Antibody Fv variants against a DUF2203 protein

The target was a DUF2203 domain-containing protein from Myxococcota, possibly a single domain of it: MASRYFTLEQAQALLPRVRKLMGQALQLHGHLRTAIARLGDAGHDIDWPLLRGEQELDEFDDEPAAQALAKARMIYLALREVVALIEGLGVEVKGVMEGLVDFRSWCDGEQEVVLCYKLGEPEIRFFHGLNDGFAGRRSVKGHEFTTERTSPTDTSQLEPMLTSE

The starting Fv, numbered sequentially along each chain: VH: QVQLVQSGAEVKKPGASVKVSCKASGYFLALEFINWVRQAPGQGLEWMGEIFEFRGSTYYDEKFQGRVTMTRDTSISTAYMELSRLRSDDTAVYYCARSDLLDDRMDLYWGQGTTVTVSS VL: DIQMTQSPSFLSASVGDRVTITCRASQSISSYLAWYQQKPEKAPKRLIYKASNLDSGVPSRFSGSGSGTEFTLTISSLQPEDFATYYCQQFYARPYTFGQGTKLEIK

Backbone model:
């Protein structure tokens, strides 16, 4: 079960915030790649404990490598914070470089799906099943997307009205 | 979702080598690792090593150092594990698993496994 | 290398029981531990990440706790589909070692 489910309207309403945060994540990802490459060129490949700050640099005798690691750590933490802000909205980040995010939903009250968005698209126009991936995207047209499992003909959807306040 | 599809079962004689492939579909990488894990019949899981897809750099568990080689071809989203000088106790199911450098959740997407049988 | 020791190695329990499995690390691993469920002839499935976070689609009867060197996986009300072998794995430092496993049988 996802932490949050969306109607199409709720997901569309979040897009301005999601676009801004994804743009920031993409910039930070590029900076992190550069910092990792510099560290690697200095002879130091990625080490999870070092990048996470969980292991100290007690054998570092190369000042440029030490500075590259410090920079990589700062960028890594900033990127994690931005991704956490996106995911704190209930949105699933599927690919930072691809600009891919998913909004969990219920299609026609019965099927658990994701509303699929890629940076550069004008709005959310597609969805797919949890196992279908990006290639299996289908148009949202003609479908109802709800926050709970319900009958497609059920008109007692008062919960969205309450959340708009 | 990412799917990891591994190459088919292998039967090998002692002293031979085996090369197992792991192809990602529906997703491609920027800062991710491919881990290789094996499981002998009736035994637990054993981490063998990993490859960082971005730079191709590797880390191997000491017990496999000198016999294992992990590589990747980013143009076809495929990672490889080659184990040389096979012994009968290398008989196992070999799994590939992906993790994202950026994801605190340590999400591992697992391949279906490749059975390697080493017998004379 | 960080050694991960699970207990018990084997556990038999009835539907509805509360089950607890422990995992001890030979040194502090902070909270960088995951729990896996593996059914016969299947790849492992992650249940818990970073010690206490429930993975997507995992029933709420599963929970994880602990930090440092001692970690616990709890199943609050055992169901028939929970028959499996359970593993912990540390992600603190390479090599990313597994515990030896706990085989859970349902009566």
């Amino acid at each position: 079960m996802a932490s949050r489910y969306f109607t199409l309207e709720q997901a569309q309403a979040l897009l301005p915030r999601v676009r801004k945060l994804m743009g920031q994540a993409l910039q930070l990802h590029g900076h992190l790649r550069t910092a990792i490459a510099r560290l690697g060129d200095a002879g130091h490949d990625i080490d999870w404990p070092l990048l996470r700050g969980e292991q100290e640099l007690d054998e570092f005798d190369d000042e440029p490598a030490a500075q590259a690691l410090a920079k990589a750590r700062m960028i890594y933490l900033a990127l994690r914070e931005v991704v956490a802000l996106i995911e704190g909205l209930g949105v699933e980040v599927k690919g930072v470089m691809e600009g891919l995010v998913d909004f969990r939903s219920w299609c026609d009250g019965e099927q658990e799906v994701v509303l699929c968005y890629k940076l550069g698209e004008p709005e959310i126009r597609f969805f797919h099943g949890l196992n279908d991936g990006f290639a299996g995207r289908r148009s949202v047209k003609g479908h109802e997307f709800t926050t709970e499992r319900t009958s497609p003909t059920d008109t007692s959807q008062l919960e969205p009205m309450l959340t708009s306040e | 979702q990412v799917q990891l599809v591994q190459s088919g079962a292998e039967v090998k004689k002692p002293g031979a080598s085996v090369k197992v492939s792991c192809k990602a579909s529906g997703y491609f990488l920027a800062l991710e690792f491919i881990n290789w894990v094996r499981q002998a019949p009736g035994q637990g899981l054993e981490w063998m090593g990993e490859i960082f897809e971005f730079r191709g750099s590797t880390y191997y568990d000491e017990k496999f150092q000198g016999r294992v080689t992990m590589t990747r071809d980013t143009s076809i989203s495929t990672a490889y594990m080659e184990l040389s000088r096979l012994r009968s106790d290398d008989t196992a199911v070999y799994y590939c698993a992906r993790s994202d450098l950026l994801d605190d959740r340590m999400d591992l997407y697992w391949g279906q496994g490749t059975t390697v049988t080493v017998s004379s | 290398d960080i050694q991960m020791t699970q207990s018990p190695s084997f556990l038999s329990a009835s539907v509805g029981d509360r089950v607890t499995i422990t995992c001890r690390a030979s040194q502090s691993i902070s909270s960088y531990l995951a729990w896996y469920q593996q059914k016969p002839e299947k790849a492992p499935k992650r249940l818990i990440y970073k010690a206490s976070n429930l993975d997507s689609g995992v029933p709420s009867r599963f929970s994880g706790s602990g930090s440092g060197t001692e970690f616990t996986l709890t199943i609050s009300s055992l169901q028939p589909e929970d028959f499996a072998t359970y593993y912990c794995q540390q992600f603190y430092a390479r090599p990313y070692t597994f515990g030896q496993g706990t085989k859970l049988e349902i009566k």

All structures and binding effects described here were predicted computationally, and none was measured.

The first candidate was heavy Leu31Glu + Leu102Val. Leu31, in CDR-H1, lay against target His29, Leu32, Arg33 and Ile36, and Leu102, in CDR-H3, against target Tyr76 and Leu79. It was predicted to bind worse than the start and was dropped. No reliable complex emerged. A partly buried charge and a shorter hydrophobic side chain could each have fitted these helical patches poorly.

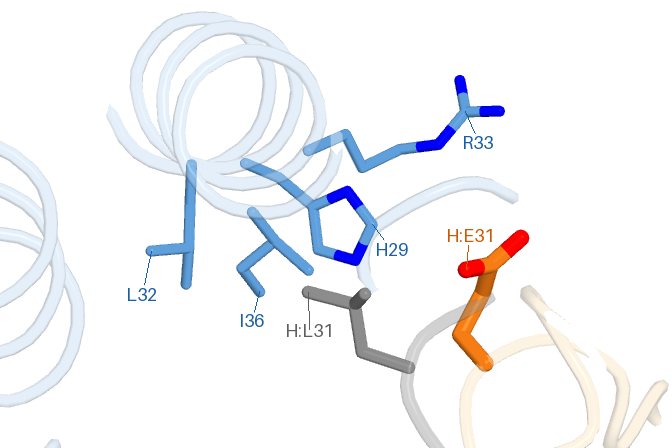
Heavy Leu31Glu laid onto the earlier pose, with the old side chain gray, the new one orange, and target His29, Leu32, Arg33 and Ile36 blue. Only one of the repeated predictions is pictured each time, with dashes for its possible hydrogen bonds; some don't hold up in repeat predictions, and the text doesn't count them.

Heavy Phe28Thr + Ala30Gly changed two CDR-H1 residues: Phe28 grazed target Glu98, and Ala30 grazed target His29 and Met97. The result was a predicted gain, and this became the working design. Thr28 stayed near Glu98 and Gly30 brushed Arg33 and Met97, while heavy Arg55, heavy Leu102 and light Arg94 reached target Ala37, Val96 and Asp47, respectively. Smaller side chains may have let the loops settle closer.

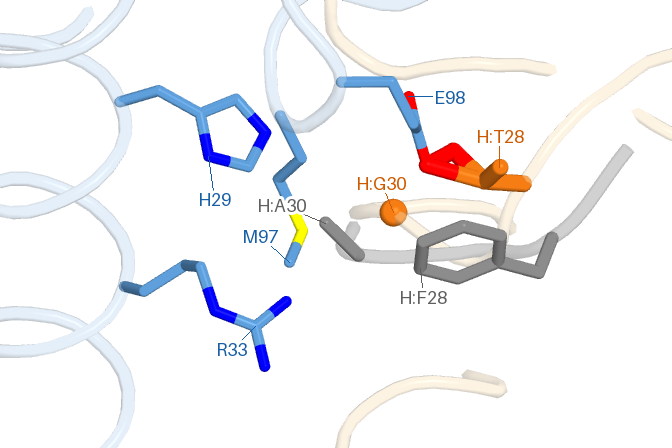
Heavy Phe28Thr + Ala30Gly with target His29, Arg33, Met97 and Glu98.

Next came heavy Gly30Asn + light Tyr32Lys. Gly30 made only those faint contacts, whereas Tyr32, in CDR-L1, rested against target Arg52 and hydrogen-bonded to Glu54. The candidate was predicted to bind worse. Asn30 met target Met97, but Lys32 lost the tyrosine's contacts and put a positive charge beside Arg52, which probably repelled it.

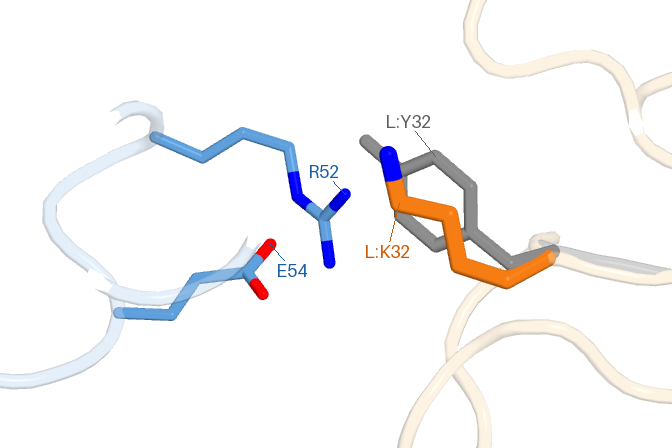
Light Tyr32Lys with target Arg52 and Glu54, the old binder laid onto the new pose.

Heavy Glu32Tyr replaced a CDR-H1 residue that had no lasting contact with the target. Predicted to bind better, it became the working design. Tyr32 had no consistent partner either, but the pose shifted: heavy Arg98 formed a salt bridge with target Glu98, and heavy Val2 and Tyr27 met target Glu98 and Met97, respectively. The benefit seemed indirect, perhaps because a neutral ring seated the loop better than an acid did.

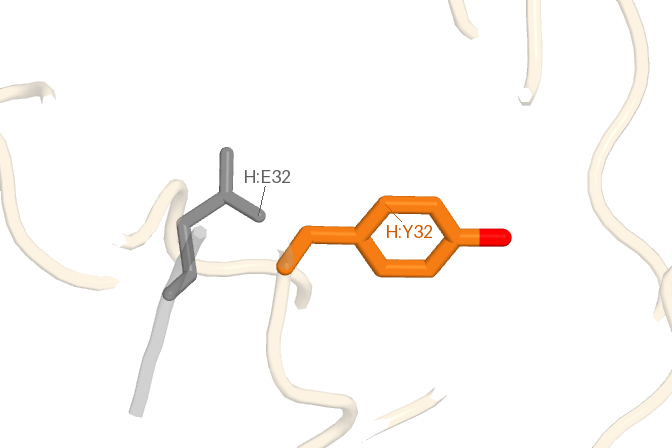
Heavy Glu32Tyr, with no target residue near enough to draw.

In heavy Phe33Leu + Arg105Lys, the old phenylalanine in CDR-H1 skimmed target Ile46, and the old arginine in CDR-H3 made a salt bridge to target Glu87 and a hydrogen bond to the Val93 backbone. A predicted loss followed. Neither new residue held a contact. Lysine kept the charge, but may have lacked the reach and spread of hydrogen-bond donors needed here.

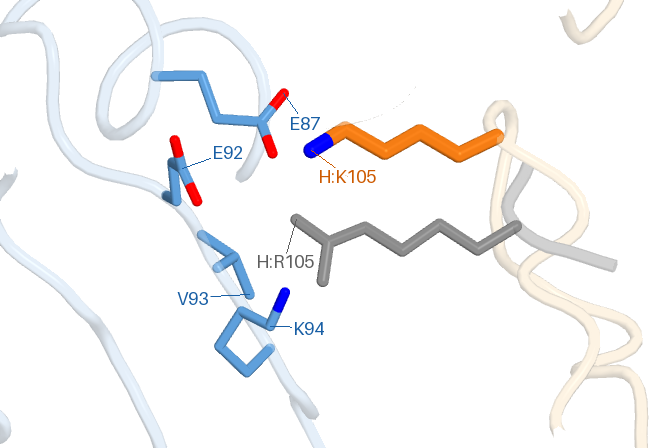
Heavy Arg105Lys with target Glu87, Glu92, Val93 and Lys94.

Heavy Tyr32Asn + Met106Asn altered residues in CDR-H1 and CDR-H3 that had no regular target partner. This candidate was predicted to bind far worse and could not be placed reliably. Direct contacts did not explain the result, though either bulky residue may have been supporting the loops.

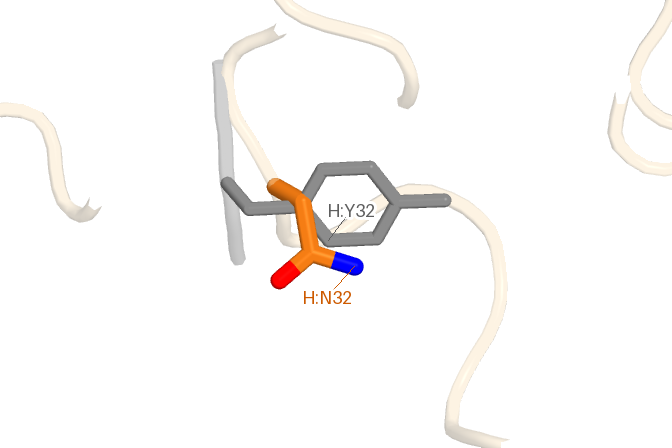
Heavy Tyr32Asn laid onto the earlier pose, with no target residue in drawing range.

Heavy Arg105Ala, on its own, removed the side chain that linked target Glu87 and the Val93 backbone. The predicted loss was large, and no dependable binding geometry remained. Alanine could supply neither the charge nor the side-chain hydrogen bond, suggesting that the arginine anchored CDR-H3.

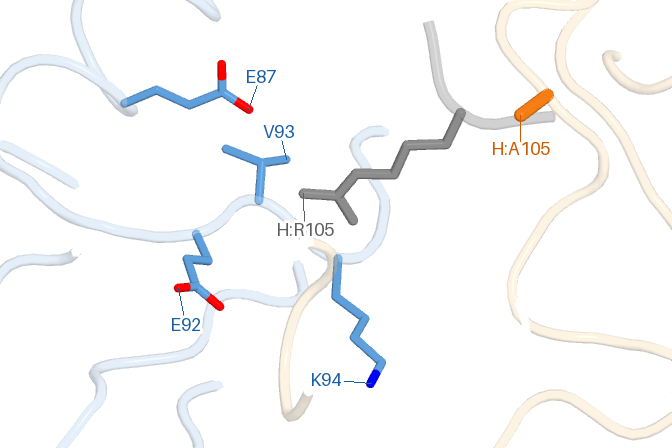
Heavy Arg105Ala laid onto the earlier pose, with target Glu87, Glu92, Val93 and Lys94.

The next candidate was heavy Arg55His + Tyr109Asp. Arg55, in CDR-H2, formed salt bridges with target Asp41 and Asp45 and hydrogen-bonded to the Gly40 backbone, while Tyr109, in CDR-H3, just reached target Lys94. The pair was predicted to bind worse. The Fv docked differently, with His55 against target Leu77, Ala78 and Glu81, and Asp109 unengaged. A short, mostly neutral histidine was probably a poor match for the two target aspartates.

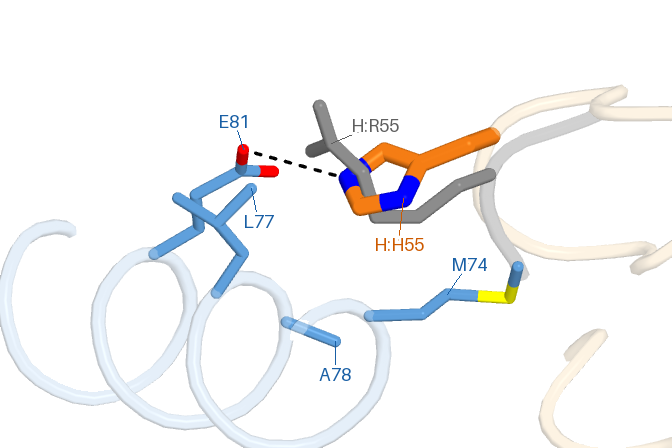
Heavy Arg55His with target Met74, Leu77, Ala78 and Glu81, the old binder laid onto the new pose.

Heavy Arg105Leu + light Phe91Val changed the partner of target Glu87 and Val93, along with a CDR-L3 ring that lightly touched target Trp48 and Arg52. It was predicted to bind far worse, and its position on the target was uncertain. Leucine's inability to make the arginine's polar contacts was a likely cause, although the smaller valine may have contributed.

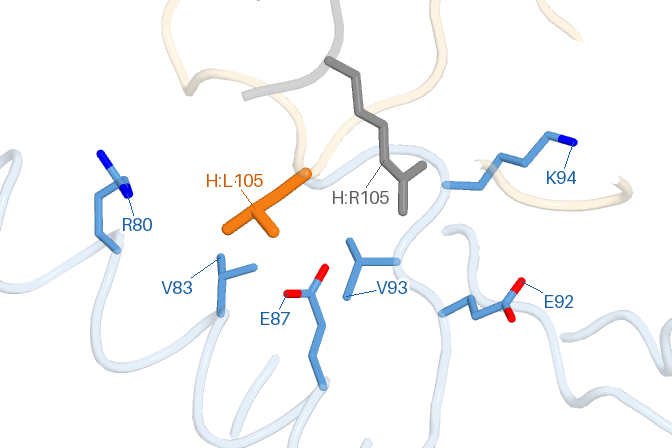
Heavy Arg105Leu laid onto the earlier pose, with target residues including Val83, Glu87 and Val93.

Heavy Arg105Met + light Arg94Tyr replaced the same heavy arginine and a CDR-L3 arginine that paired with target Asp47. The outcome was a predicted loss. In a different pose, Met105 found no partner and Tyr94 lay against target Gln67. Removing positive charges opposite Glu87 and Asp47 may have left the earlier orientation less favorable.

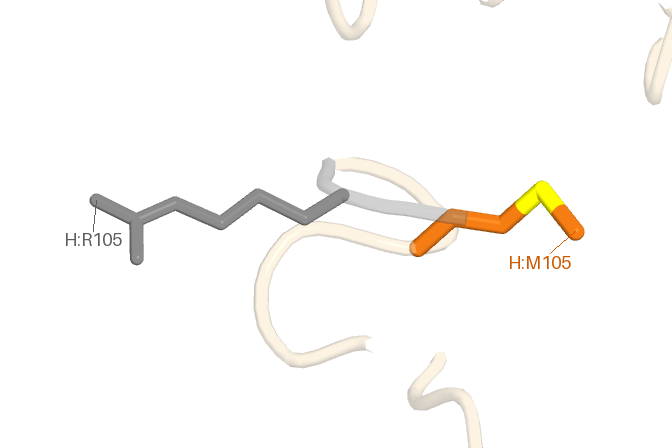
Heavy Arg105Met, the old binder laid onto the new pose, with no target residue close enough to show.

Heavy Asp107Leu + light Ala93Lys involved CDR-H3 and CDR-L3 residues without persistent target contacts. The candidate was predicted to bind better and became the working design. Leu107 remained unengaged and Lys93 only brushed target Pro49. Elsewhere, heavy Phe33 closed onto target Ile46 and light Arg46 paired with target Glu92, though near the like-charged Lys94, while heavy Arg55 lost its bridge to Asp45. The loops may have rearranged, but neither replacement could be credited alone.

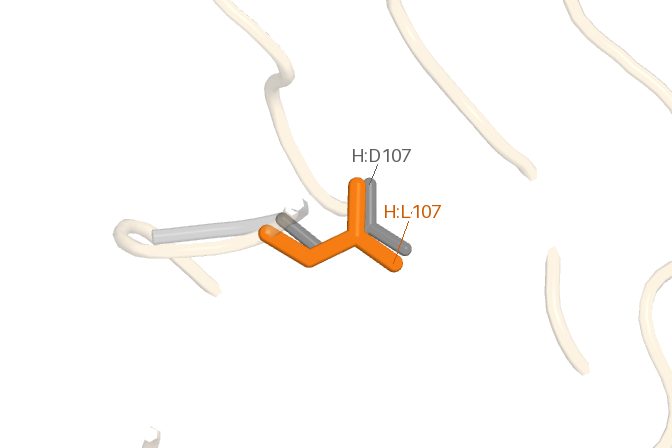
Heavy Asp107Leu, with no target residue near enough to draw.

Heavy Leu29Ile + Arg55Lys followed. The Leu29 backbone, in CDR-H1, hydrogen-bonded to target Arg33, and Arg55 ran along target Ala37 and Gly40 to pair with Asp41. This gave a predicted loss against the new working design. Lys55 kept the salt bridge without the packing, and Ile29 lost the hydrogen bond. Charge alone may have been insufficient at position 55, or isoleucine's branching may have disturbed the backbone.

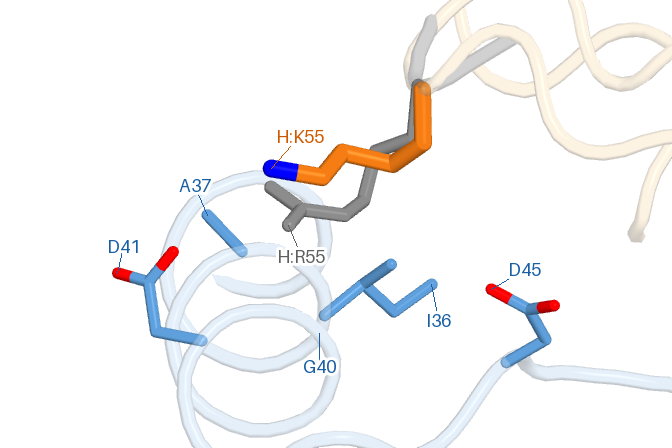
Heavy Arg55Lys with target Ile36, Ala37, Gly40, Asp41 and Asp45.

In heavy Phe54Val + Tyr109Glu, the original CDR-H2 ring covered target Arg33, Ile36 and Ala37, and the tyrosine hydrogen-bonded to the backbone of target Lys94. A large predicted loss resulted. Val54 reached only Arg33, Glu109 held no contact, and the bridge from heavy Arg98 to target Glu98 disappeared. Valine was probably too small to cover the helix, though an acid at position 109 had also featured in an earlier predicted loss.

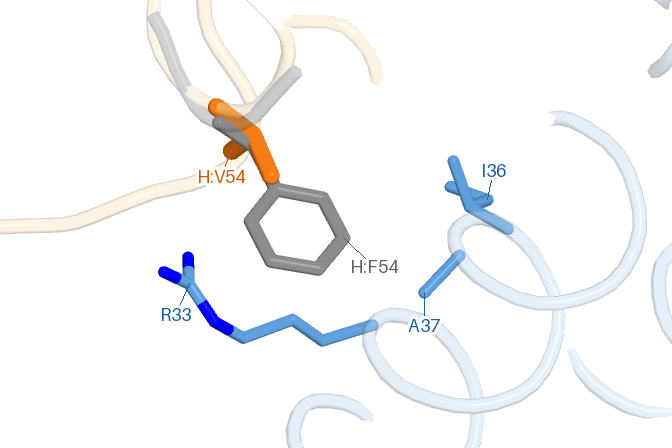
Heavy Phe54Val with target Arg33, Ile36 and Ala37.

Heavy Asp103Gly + light Tyr32Arg replaced an unengaged CDR-H3 aspartate and the tyrosine that now leaned on target Arg52 and hydrogen-bonded to Arg80. It was predicted to bind worse. Gly103 grazed target Trp48, and Arg32 still touched Arg52 but brought its charge close to both target arginines. As with lysine here, repulsion was a plausible reason.

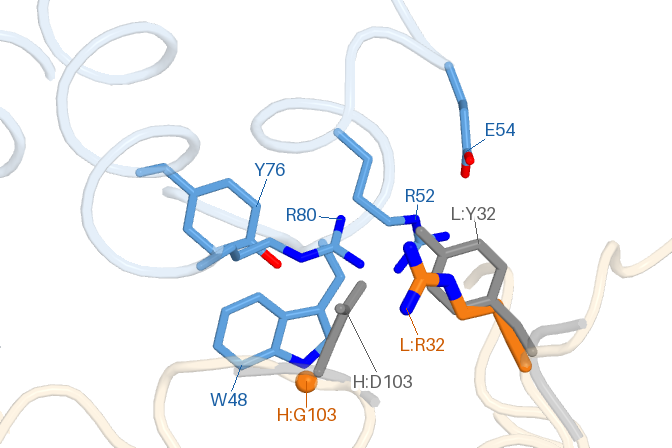
Heavy Asp103Gly + light Tyr32Arg with target Trp48, Arg52, Glu54, Tyr76 and Arg80.

The best design overall carried heavy Phe28Thr + Ala30Gly + Glu32Tyr + Asp107Leu + light Ala93Lys. It was predicted to bind far better than the start, with moderate confidence in the modelled interface.

Its sequence: VH: QVQLVQSGAEVKKPGASVKVSCKASGYTLGLYFINWVRQAPGQGLEWMGEIFEFRGSTYYDEKFQGRVTMTRDTSISTAYMELSRLRSDDTAVYYCARSDLLDDRMLLYWGQGTTVTVSS VL: DIQMTQSPSFLSASVGDRVTITCRASQSISSYLAWYQQKPEKAPKRLIYKASNLDSGVPSRFSGSGSGTEFTLTISSLQPEDFATYYCQQFYKRPYTFGQGTKLEIK

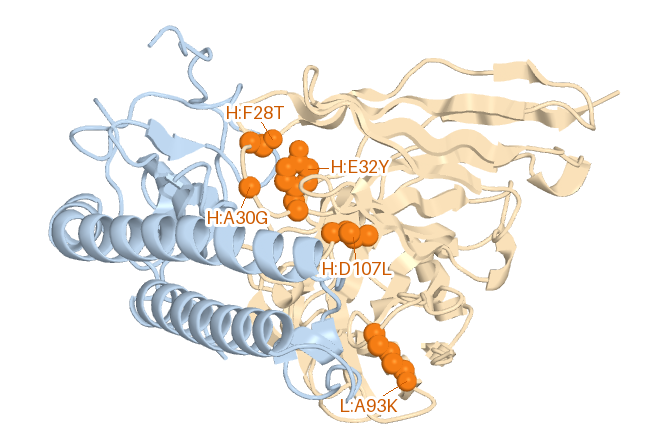
The final complex, with the target pale blue, the binder pale orange, and side chains that differ from the start as orange spheres.

The predictions favored hydrophobic side chains over the target's helices and adjoining loop: heavy Leu31, Phe52 and Phe54 around target Ile36, heavy Phe33, heavy Leu101 and light Tyr96 around target Trp48, and heavy Leu102 on target Leu79. They also favored complementary charges, with heavy Arg55, Arg98 and Arg105 facing target Asp41, Glu98 and Glu87, and heavy Asp104 facing target Arg80. Light Tyr32 and Tyr92 suited target Arg52, while light Asp55 and Ser56 supplied polar contacts to target Lys94 and Glu92. Single replacements supported only arginine at heavy 105 and tyrosine at heavy 32, so the other preferences rested on paired changes or modelled contacts.

Predicted gains came at positions with little direct contact, including small residues at heavy 28 and 30. The predictions argued against replacing heavy Arg55 or Arg105, even with lysine, shrinking the hydrophobic contacts, placing an acid at heavy 31 or 109, or putting a positive charge at light 32 beside the target's arginines.